Mutating a minibinder against a fern Hikeshi-like protein

The target, a Hikeshi-like domain-containing protein from Pteridaceae: MFGVLFPGRSFPMDASSFAQIDSTHWVLDMNLFVGEAYDQVKEMCLFLLNEYSLPPEKALAVYVQSPGSAFQYCGAVQRACPSAVLPLLWPSPGSGQMQIMAPDAAPLTAKIGLSVEDVISLPSLNVGQQQRVEALALKVGENLFNFMQSFCTVDANRLVVPMDILDRWFKKFQDKTKRDPDYLRNFIM

The starting binder: QEKKKSRSEIRKKFKKRIREMRPDLRVIIQYYNSKGVSIKEFLEKLFEFFQKVFEEDVVVVKPQ

This is the structural model for those sequences.
Amino acid sequence: MFGVLFPGRSFPMDASSFAQIDSTHWVLDMNLFVGEAYDQVKEMCLFLLNEYSLPPEKALAVYVQSPGSAFQYCGAVQRACPSAVLPLLWPSPGSGQMQIMAPDAAPLTAKIGLSVEDVISLPSLNVGQQQRVEALALKVGENLFNFMQSFCTVDANRLVVPMDILDRWFKKFQDKTKRDPDYLRNFIM
Amino acid sequence: QEKKKSRSEIRKKFKKRIREMRPDLRVIIQYYNSKGVSIKEFLEKLFEFFQKVFEEDVVVVKPQ
């Protein structure tokens, strides 16, 4: 149904390498797989084996859990986008409430969970897309900050800028885009 | 020299505030992806986001 590869750390794996909980859920114990270095595993390649692995309305979603944390959504694959390299953003250990609710349960471990879910119930952006958007916002914001520095004074730890500073910046950005059609693509990347 | 230190501190606050306002930024990105808006419209929404980010650290005045 699916395959998994941890870049630089594993050969290709399939569903048989996971503990299957039911027909729609799989779990990998990362402490058994890589020991206490689970949080050094920063990404996972996930792929569907063929176009019939899932119905078109379903996706295979990925979640990670650090010891004692809640599961955190990392992304998904679906028939329309059948493969991805997903960043694994491990939550802080002990940040959830699982360690309170089950005192006689098995030891708390780091896990990767896979779940078949409705495409429409999942976020429109995976974690990698969220990180790219945040990087874009920081890059655009840095460009704007540098522009404001050309016209500012500093008073009481604030920048004092002309009322139209943002309009001036936006016009300059638009003029650059007209002269270089690839400017925005290169800027974003 | 004192101006350079203040600018550096404001820059650090700016970066921190962008990260703190990730929910607002996510809404802007969902708007762009869900509406098929142009890049110009996307930048206009991102511009509005930065106005909120700068509100406390940047004072806007009329030209003298």

The site is a largely helical face of the target. Binder helix 1 runs along target V133 to Q149, helix 2 lies against target residues including V140, L144, L166 and F170, and a short binder strand pairs with target L159 to M163. Every structure and outcome here is computed, and none is measured. Each mutant is compared with its parent, the best design so far.

1. Would R26→H + F47→H + F50→L leave the binder gripping the target any differently from the parent? No, essentially no differently, the prediction says. In helix 2, H47 keeps target L166, trades W169 for F170 and hydrogen-bonds to D167. L50 gives up target G141 but reaches L166 and W169, so leucine appears able to serve in this hydrophobic patch. In helix 1, H26 rests on target V133, where arginine only grazed Q130. The parent stays.

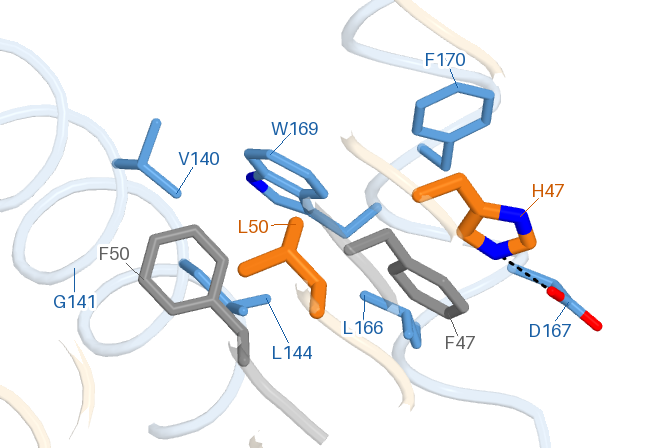
F50→L and F47→H near target V140, L144, L166, D167 and F170, with old side chains gray, new ones orange and target residues blue. The close-ups each come from a single predicted structure, whose polar contacts are dashed; a bond that most other predictions lack is treated as absent in the text.

2. Is binding impaired by R19→L + I29→V + L43→I? No, it is predicted to be preserved. In helix 1, L19 lies against target E134 and L138, while the shorter V29 keeps V133 but loses L125. I43, in helix 2, adds target F170 to its contact with F173. These modest gains and losses may cancel, and the parent is kept.

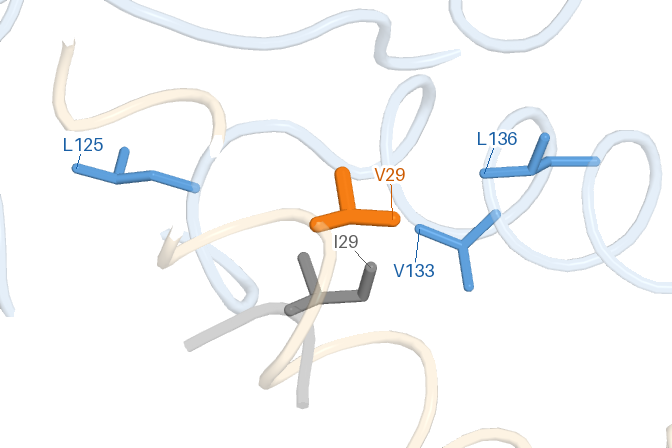
I29→V beside target L125, V133 and L136.

3. Any binding penalty from R7→M + E44→W + V58→F? None is predicted, and no bonus either. M7, early in helix 1, retains target Q149 and V154 and adds the hydrophobic F145 and L159. W44 meets only target F170, as glutamate did. In the binder's loop, V58 nestled among target M148, L159 and V161, but the bulkier F58 just brushes L159, perhaps offsetting a gain at position 7. Nothing is carried forward.

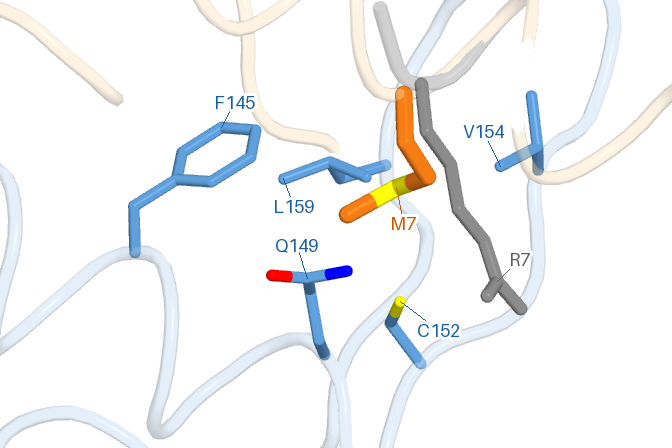
R7→M among target F145, Q149, V154 and L159.

4. Would the R19→E + L46→S + V60→I mutant bind more weakly than the parent, or more strongly? More weakly, by prediction, and it has no reliable pose from which to read contacts. In the parent, L46 of helix 2 covers target V140, V60 of the strand touches M163, and R19 skims L138. Small, polar serine is a poor substitute for leucine against valine, though any of the mutations could be responsible. The parent stands.

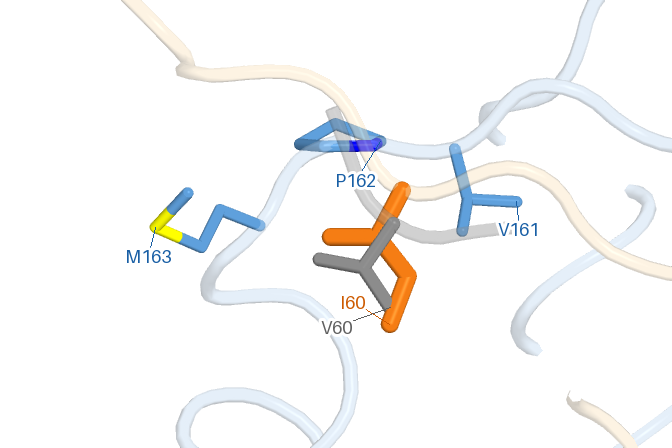
V60→I next to target V161, P162 and M163.

5. Does K15→F + R26→N + F47→Y leave affinity unchanged? No, predicted affinity increases, and the binder shifts on the target. F15 gives up lysine's salt bridge to target E142 and lies across L138, G141 and E142; glycine, lacking a side chain, leaves room for a flat ring. Y47 packs against target L166 and F170 while its hydroxyl can supply the new hydrogen bond to D167. H47 made that bond without an overall gain, so the bond may not suffice alone. N26 makes only glancing contacts, and binder F14 now reaches target L144 and M148. This mutant becomes the parent.

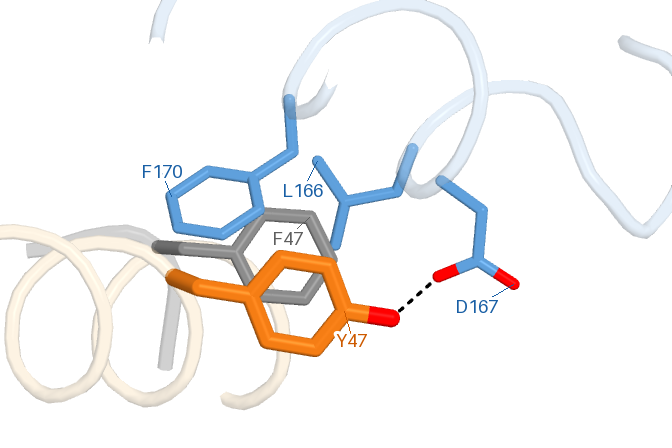
F47→Y by target L166, D167 and F170, with the old binder laid onto the new pose.

6. Would R19→M + Y47→F make the binder hold the target any differently? Yes, more weakly in the model. F47 still packs against target L166 and F170 and regains W169, but without a hydroxyl it cannot bond to D167. M19 touches target L138 in place of arginine's salt bridge to E134. Binder F14 also loses target L144 and M148. Each mutation removes a polar link to an acidic residue, and either loss could matter. The parent is retained.

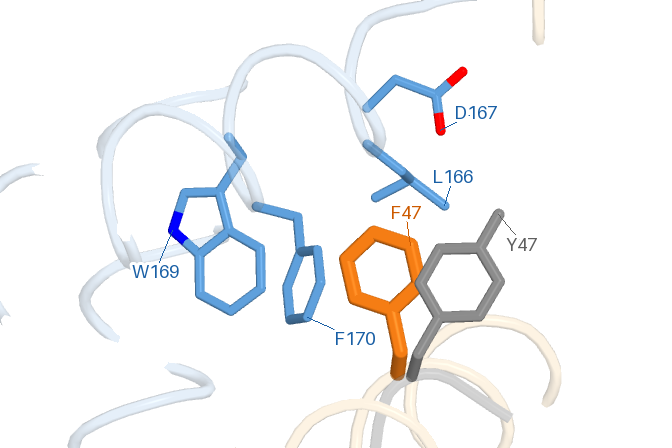
Y47→F by target L166, D167, W169 and F170, with the old binder laid onto the new pose.

7. Is binding impaired by K35→R + L46→I + F54→Y? Yes, it is predicted to be impaired. F54, in helix 2, sat among target L144, M148, I165 and L166. Y54 keeps the last two and meets V161, but leaves L144 and M148, plausibly because a hydroxyl suits this greasy pocket poorly. I46 only grazes target V140, and R35, in a binder loop, finds no lasting contact. The mutant is dropped.

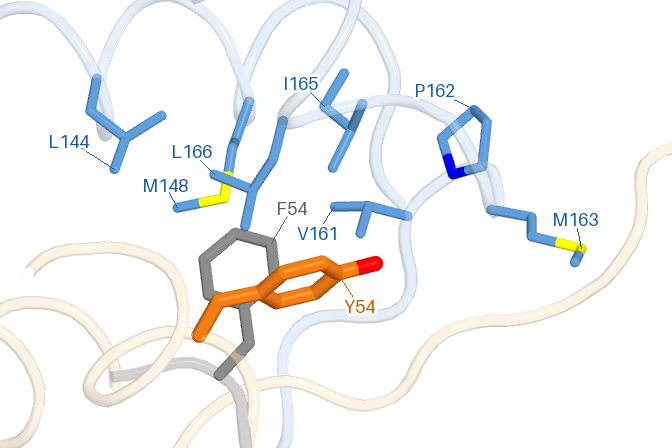
F54→Y among target L144, M148, V161, I165 and L166.

8. Any binding penalty from F15→W + F50→S? Yes, a large predicted penalty, with no dependable pose. The parent's F50 covers target V140, G141, L144, L166 and W169. Leucine was tolerated there in mutant 1, whereas serine would probably leave a hollow in the hydrophobic core of the interface. Tryptophan at 15 may also be too large for the spot over target G141. The parent stays.

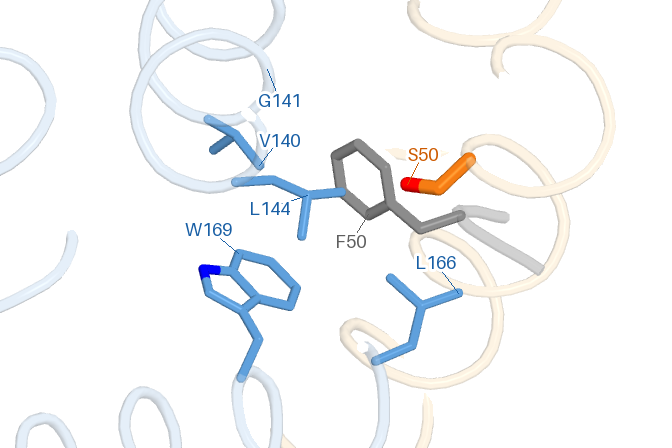
F50→S facing target V140, G141, L144, L166 and W169.

9. Would K13→H + Q30→M bind more weakly than the parent, or more strongly? More weakly is the expectation. In helix 1, K13 brushed target N157 and Q30 leaned on L125, and neither replacement keeps a steady contact. The binder shifts, and its F14 leaves target L144 and M148. That may be the real cost, though the contacts do not show why such peripheral changes move the binder. Neither mutation is kept.

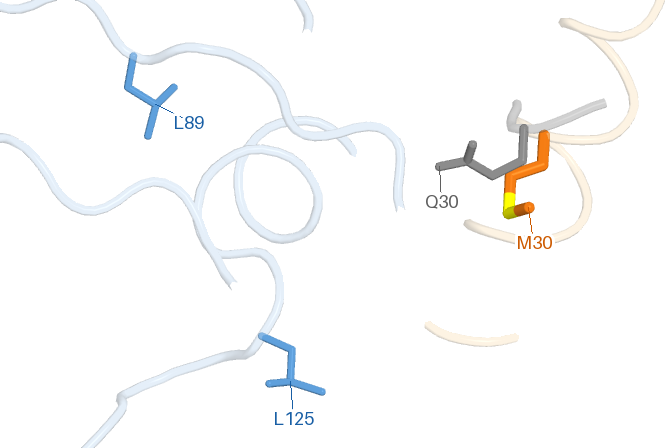
Q30→M near target L89 and L125.

10. Does F15→T + Y31→S + N33→V leave affinity intact? No, computed affinity drops. Threonine appears too short to replace the ring over target L138, G141 and E142, and makes no steady contact. S31 loses tyrosine's faint touch on target L89, while V33 gains packing against Q129 and V133. In the shifted pose, binder F14 loses target G141 and L144, and binder R11 loses its salt bridge to target E142. The parent is unchanged.

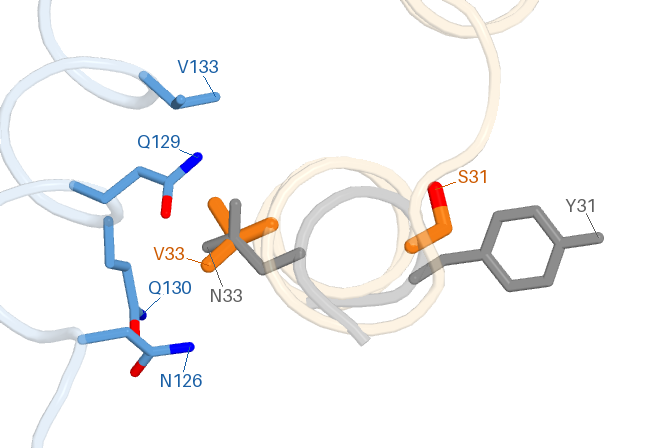
N33→V and Y31→S near target N126, Q129, Q130 and V133, with the old binder laid onto the new pose.

11. Would F14→T + I18→P + V59→F change how well the binder binds? Yes, it is predicted to bind far more weakly, and no trustworthy pose emerges. Threonine removes a ring that spanned target G141, L144, F145 and M148. Proline, replacing the isoleucine on target A137, lacks a backbone NH and is likely to disrupt helix 1. F59 adds bulk where the binder's strand met target M148. Their shares cannot be separated, and all are discarded.

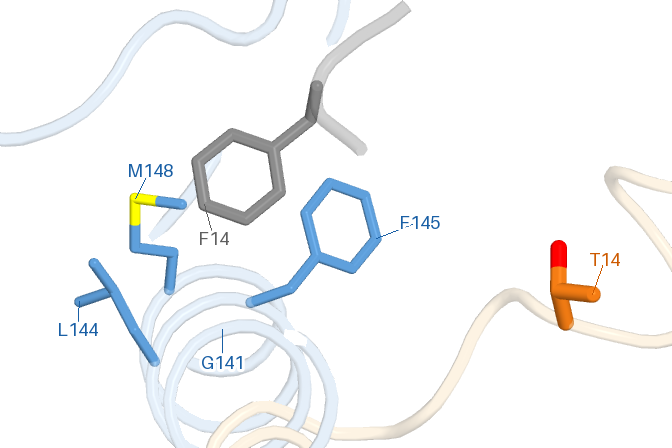
F14→T by target G141, L144, F145 and M148, with the mutant laid onto the parent's pose.

12. Is binding impaired by I18→L + D24→N + Y31→F? Yes, severely, according to the prediction, which cannot place the mutant with confidence. All are conservative changes in helix 1. In the parent, I18 rests on target A137, while D24 and Y31 only skim target K42 and L89. These contacts do not explain so large a loss. The parent remains.

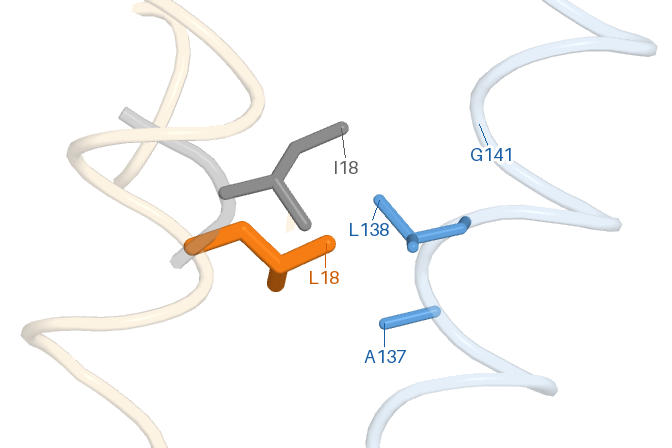
I18→L by target A137, L138 and G141, with the mutant laid onto the parent's pose.

13. Any binding penalty from R7→G + Q30→Y + Y47→W? Yes, the model predicts one. W47 keeps target L166 and F170 and extends to L144 and M148, but loses the hydrogen bond to D167. As the binder shifts, its F14 loses that same L144 and M148, so the tryptophan may be displacing a contact rather than adding one. G7 gives up target V154 and could loosen helix 1, and Y30 loses L125. New backbone hydrogen bonds to the target strand evidently do not compensate, and the parent stays.

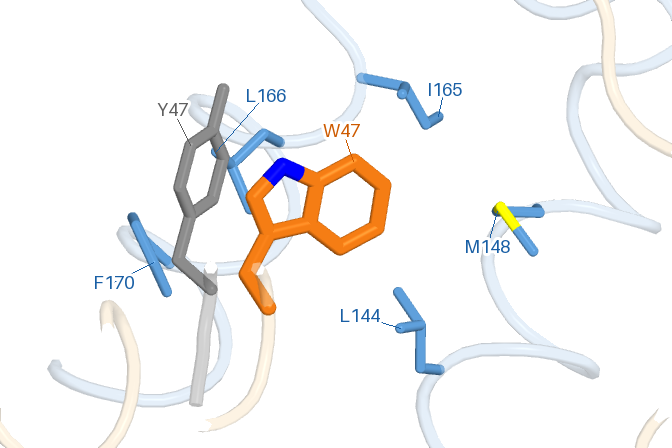
Y47→W among target L144, M148, L166 and F170, with the old binder laid onto the new pose.

14. Would R7→I + I39→F bind more weakly than the parent, or more strongly? More strongly, the prediction suggests. R7 touched target V154, and I7 adds F145 and Q149. In helix 2, I39 scarcely reached target L184 and I188, whereas the longer F39 packs against both and against T177. Both mutations put hydrophobic surface against largely nonpolar patches. M7 made similar contacts in mutant 3 without a net gain, but neither position is tested alone. This mutant is the new parent.

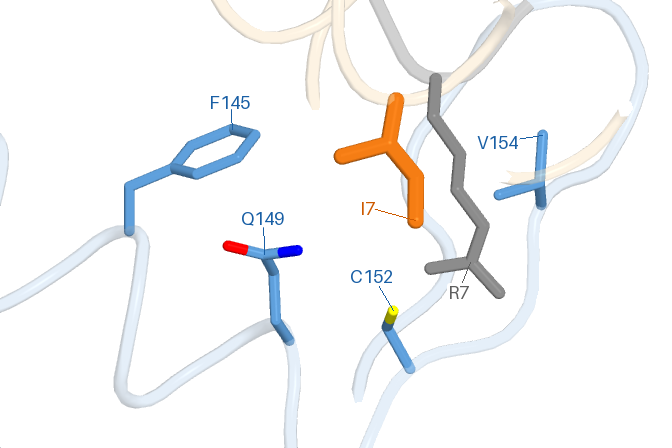
R7→I among target F145, Q149, C152 and V154.

15. Does N26→E + F54→L + V61→F leave affinity as it was? No, affinity is predicted to rise. On the binder's strand, F61 packs against target V161 and M163, which valine merely brushed. E26 keeps target V133 but loses a hydrogen bond to Q129, and L54 keeps M148 while releasing L144, I165 and L166. Binder K13 gains a hydrogen bond to the backbone of target N157. Better packing at the strand is a plausible cause, but with losses elsewhere the contacts explain the result only in part. All three mutations are carried forward.

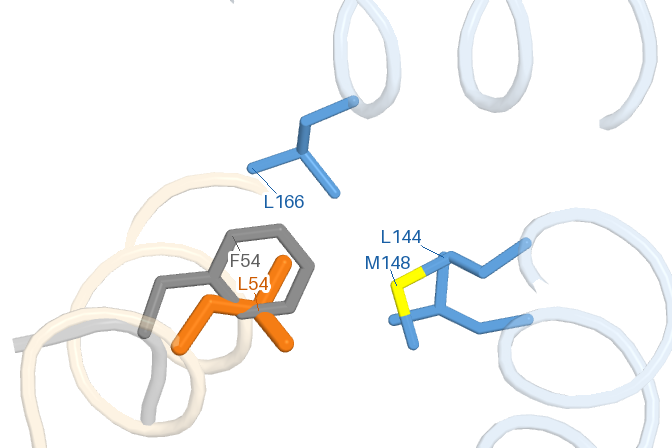
F54→L by target L144, M148 and L166, with the old binder laid onto the new pose.

16. Would F15→H + S34→M + K52→L leave the binder binding any differently? Yes, more weakly, as modelled. H15 keeps target L138 and hydrogen-bonds to E142, but no longer covers G141. Binder positions 34 and 52 have no steady target contact before or after. This points toward position 15, where nonpolar coverage seems worth more than a polar bond, although indirect effects of the other mutations are possible. The parent is kept.

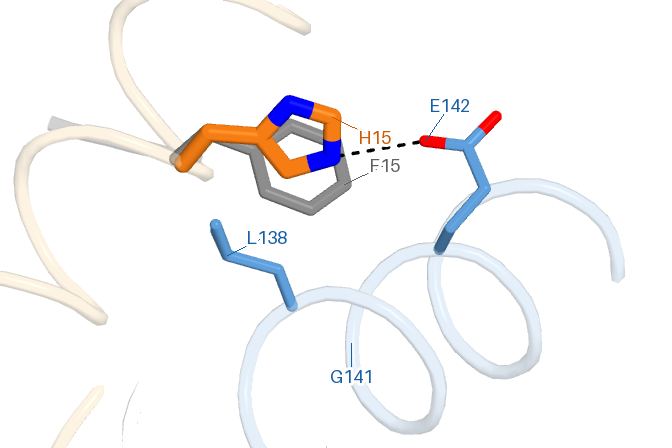
F15→H over target L138, G141 and E142.

The best design overall is mutant 15, which differs from the start by R7→I + K15→F + R26→E + I39→F + F47→Y + F54→L + V61→F. Its modelled interface is confident, and it is predicted to bind far better than the starting binder.

Its sequence: QEKKKSISEIRKKFFKRIREMRPDLEVIIQYYNSKGVSFKEFLEKLYEFFQKVLEEDVVVFKPQ

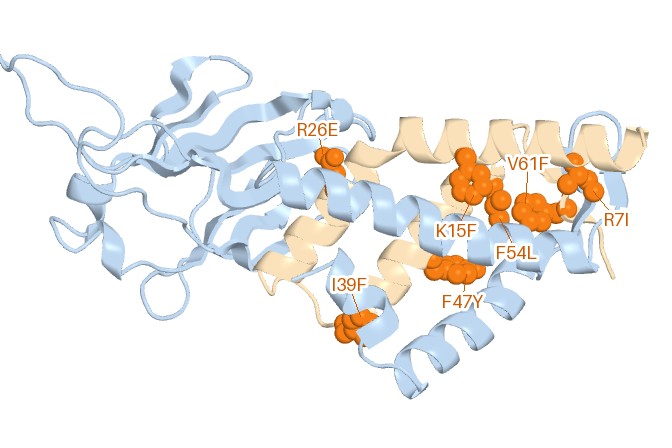
The final complex, with the target pale blue, the binder pale orange and the side chains that differ from the start as orange spheres.

What this target wants has to be inferred from grouped mutations, but the predictions favor broad hydrophobic coverage with a few polar anchors. On binder helix 1, they favor I7 and I10 against target F145 and its neighbors, phenylalanines at 14 and 15 around target G141, and R11 and R22 paired with target E142 and E134. On helix 2, they favor F39 against target L184 and I188, L46 near F173, a large nonpolar residue at 50 over V140 and L144, and L54 on M148. Tyrosine at 47 offers both packing and a hydrogen bond to target D167. The binder's strand is best kept paired with target L159 to M163, with F61 alongside.

The predictions disfavor mutants with small polar residues at binder positions 14, 15, 46 or 50, tryptophan or histidine at 15, tyrosine at 54, or glycine or proline in helix 1. Replacing I18, Q30 or Y31 also accompanies predicted losses each time, for reasons that remain uncertain.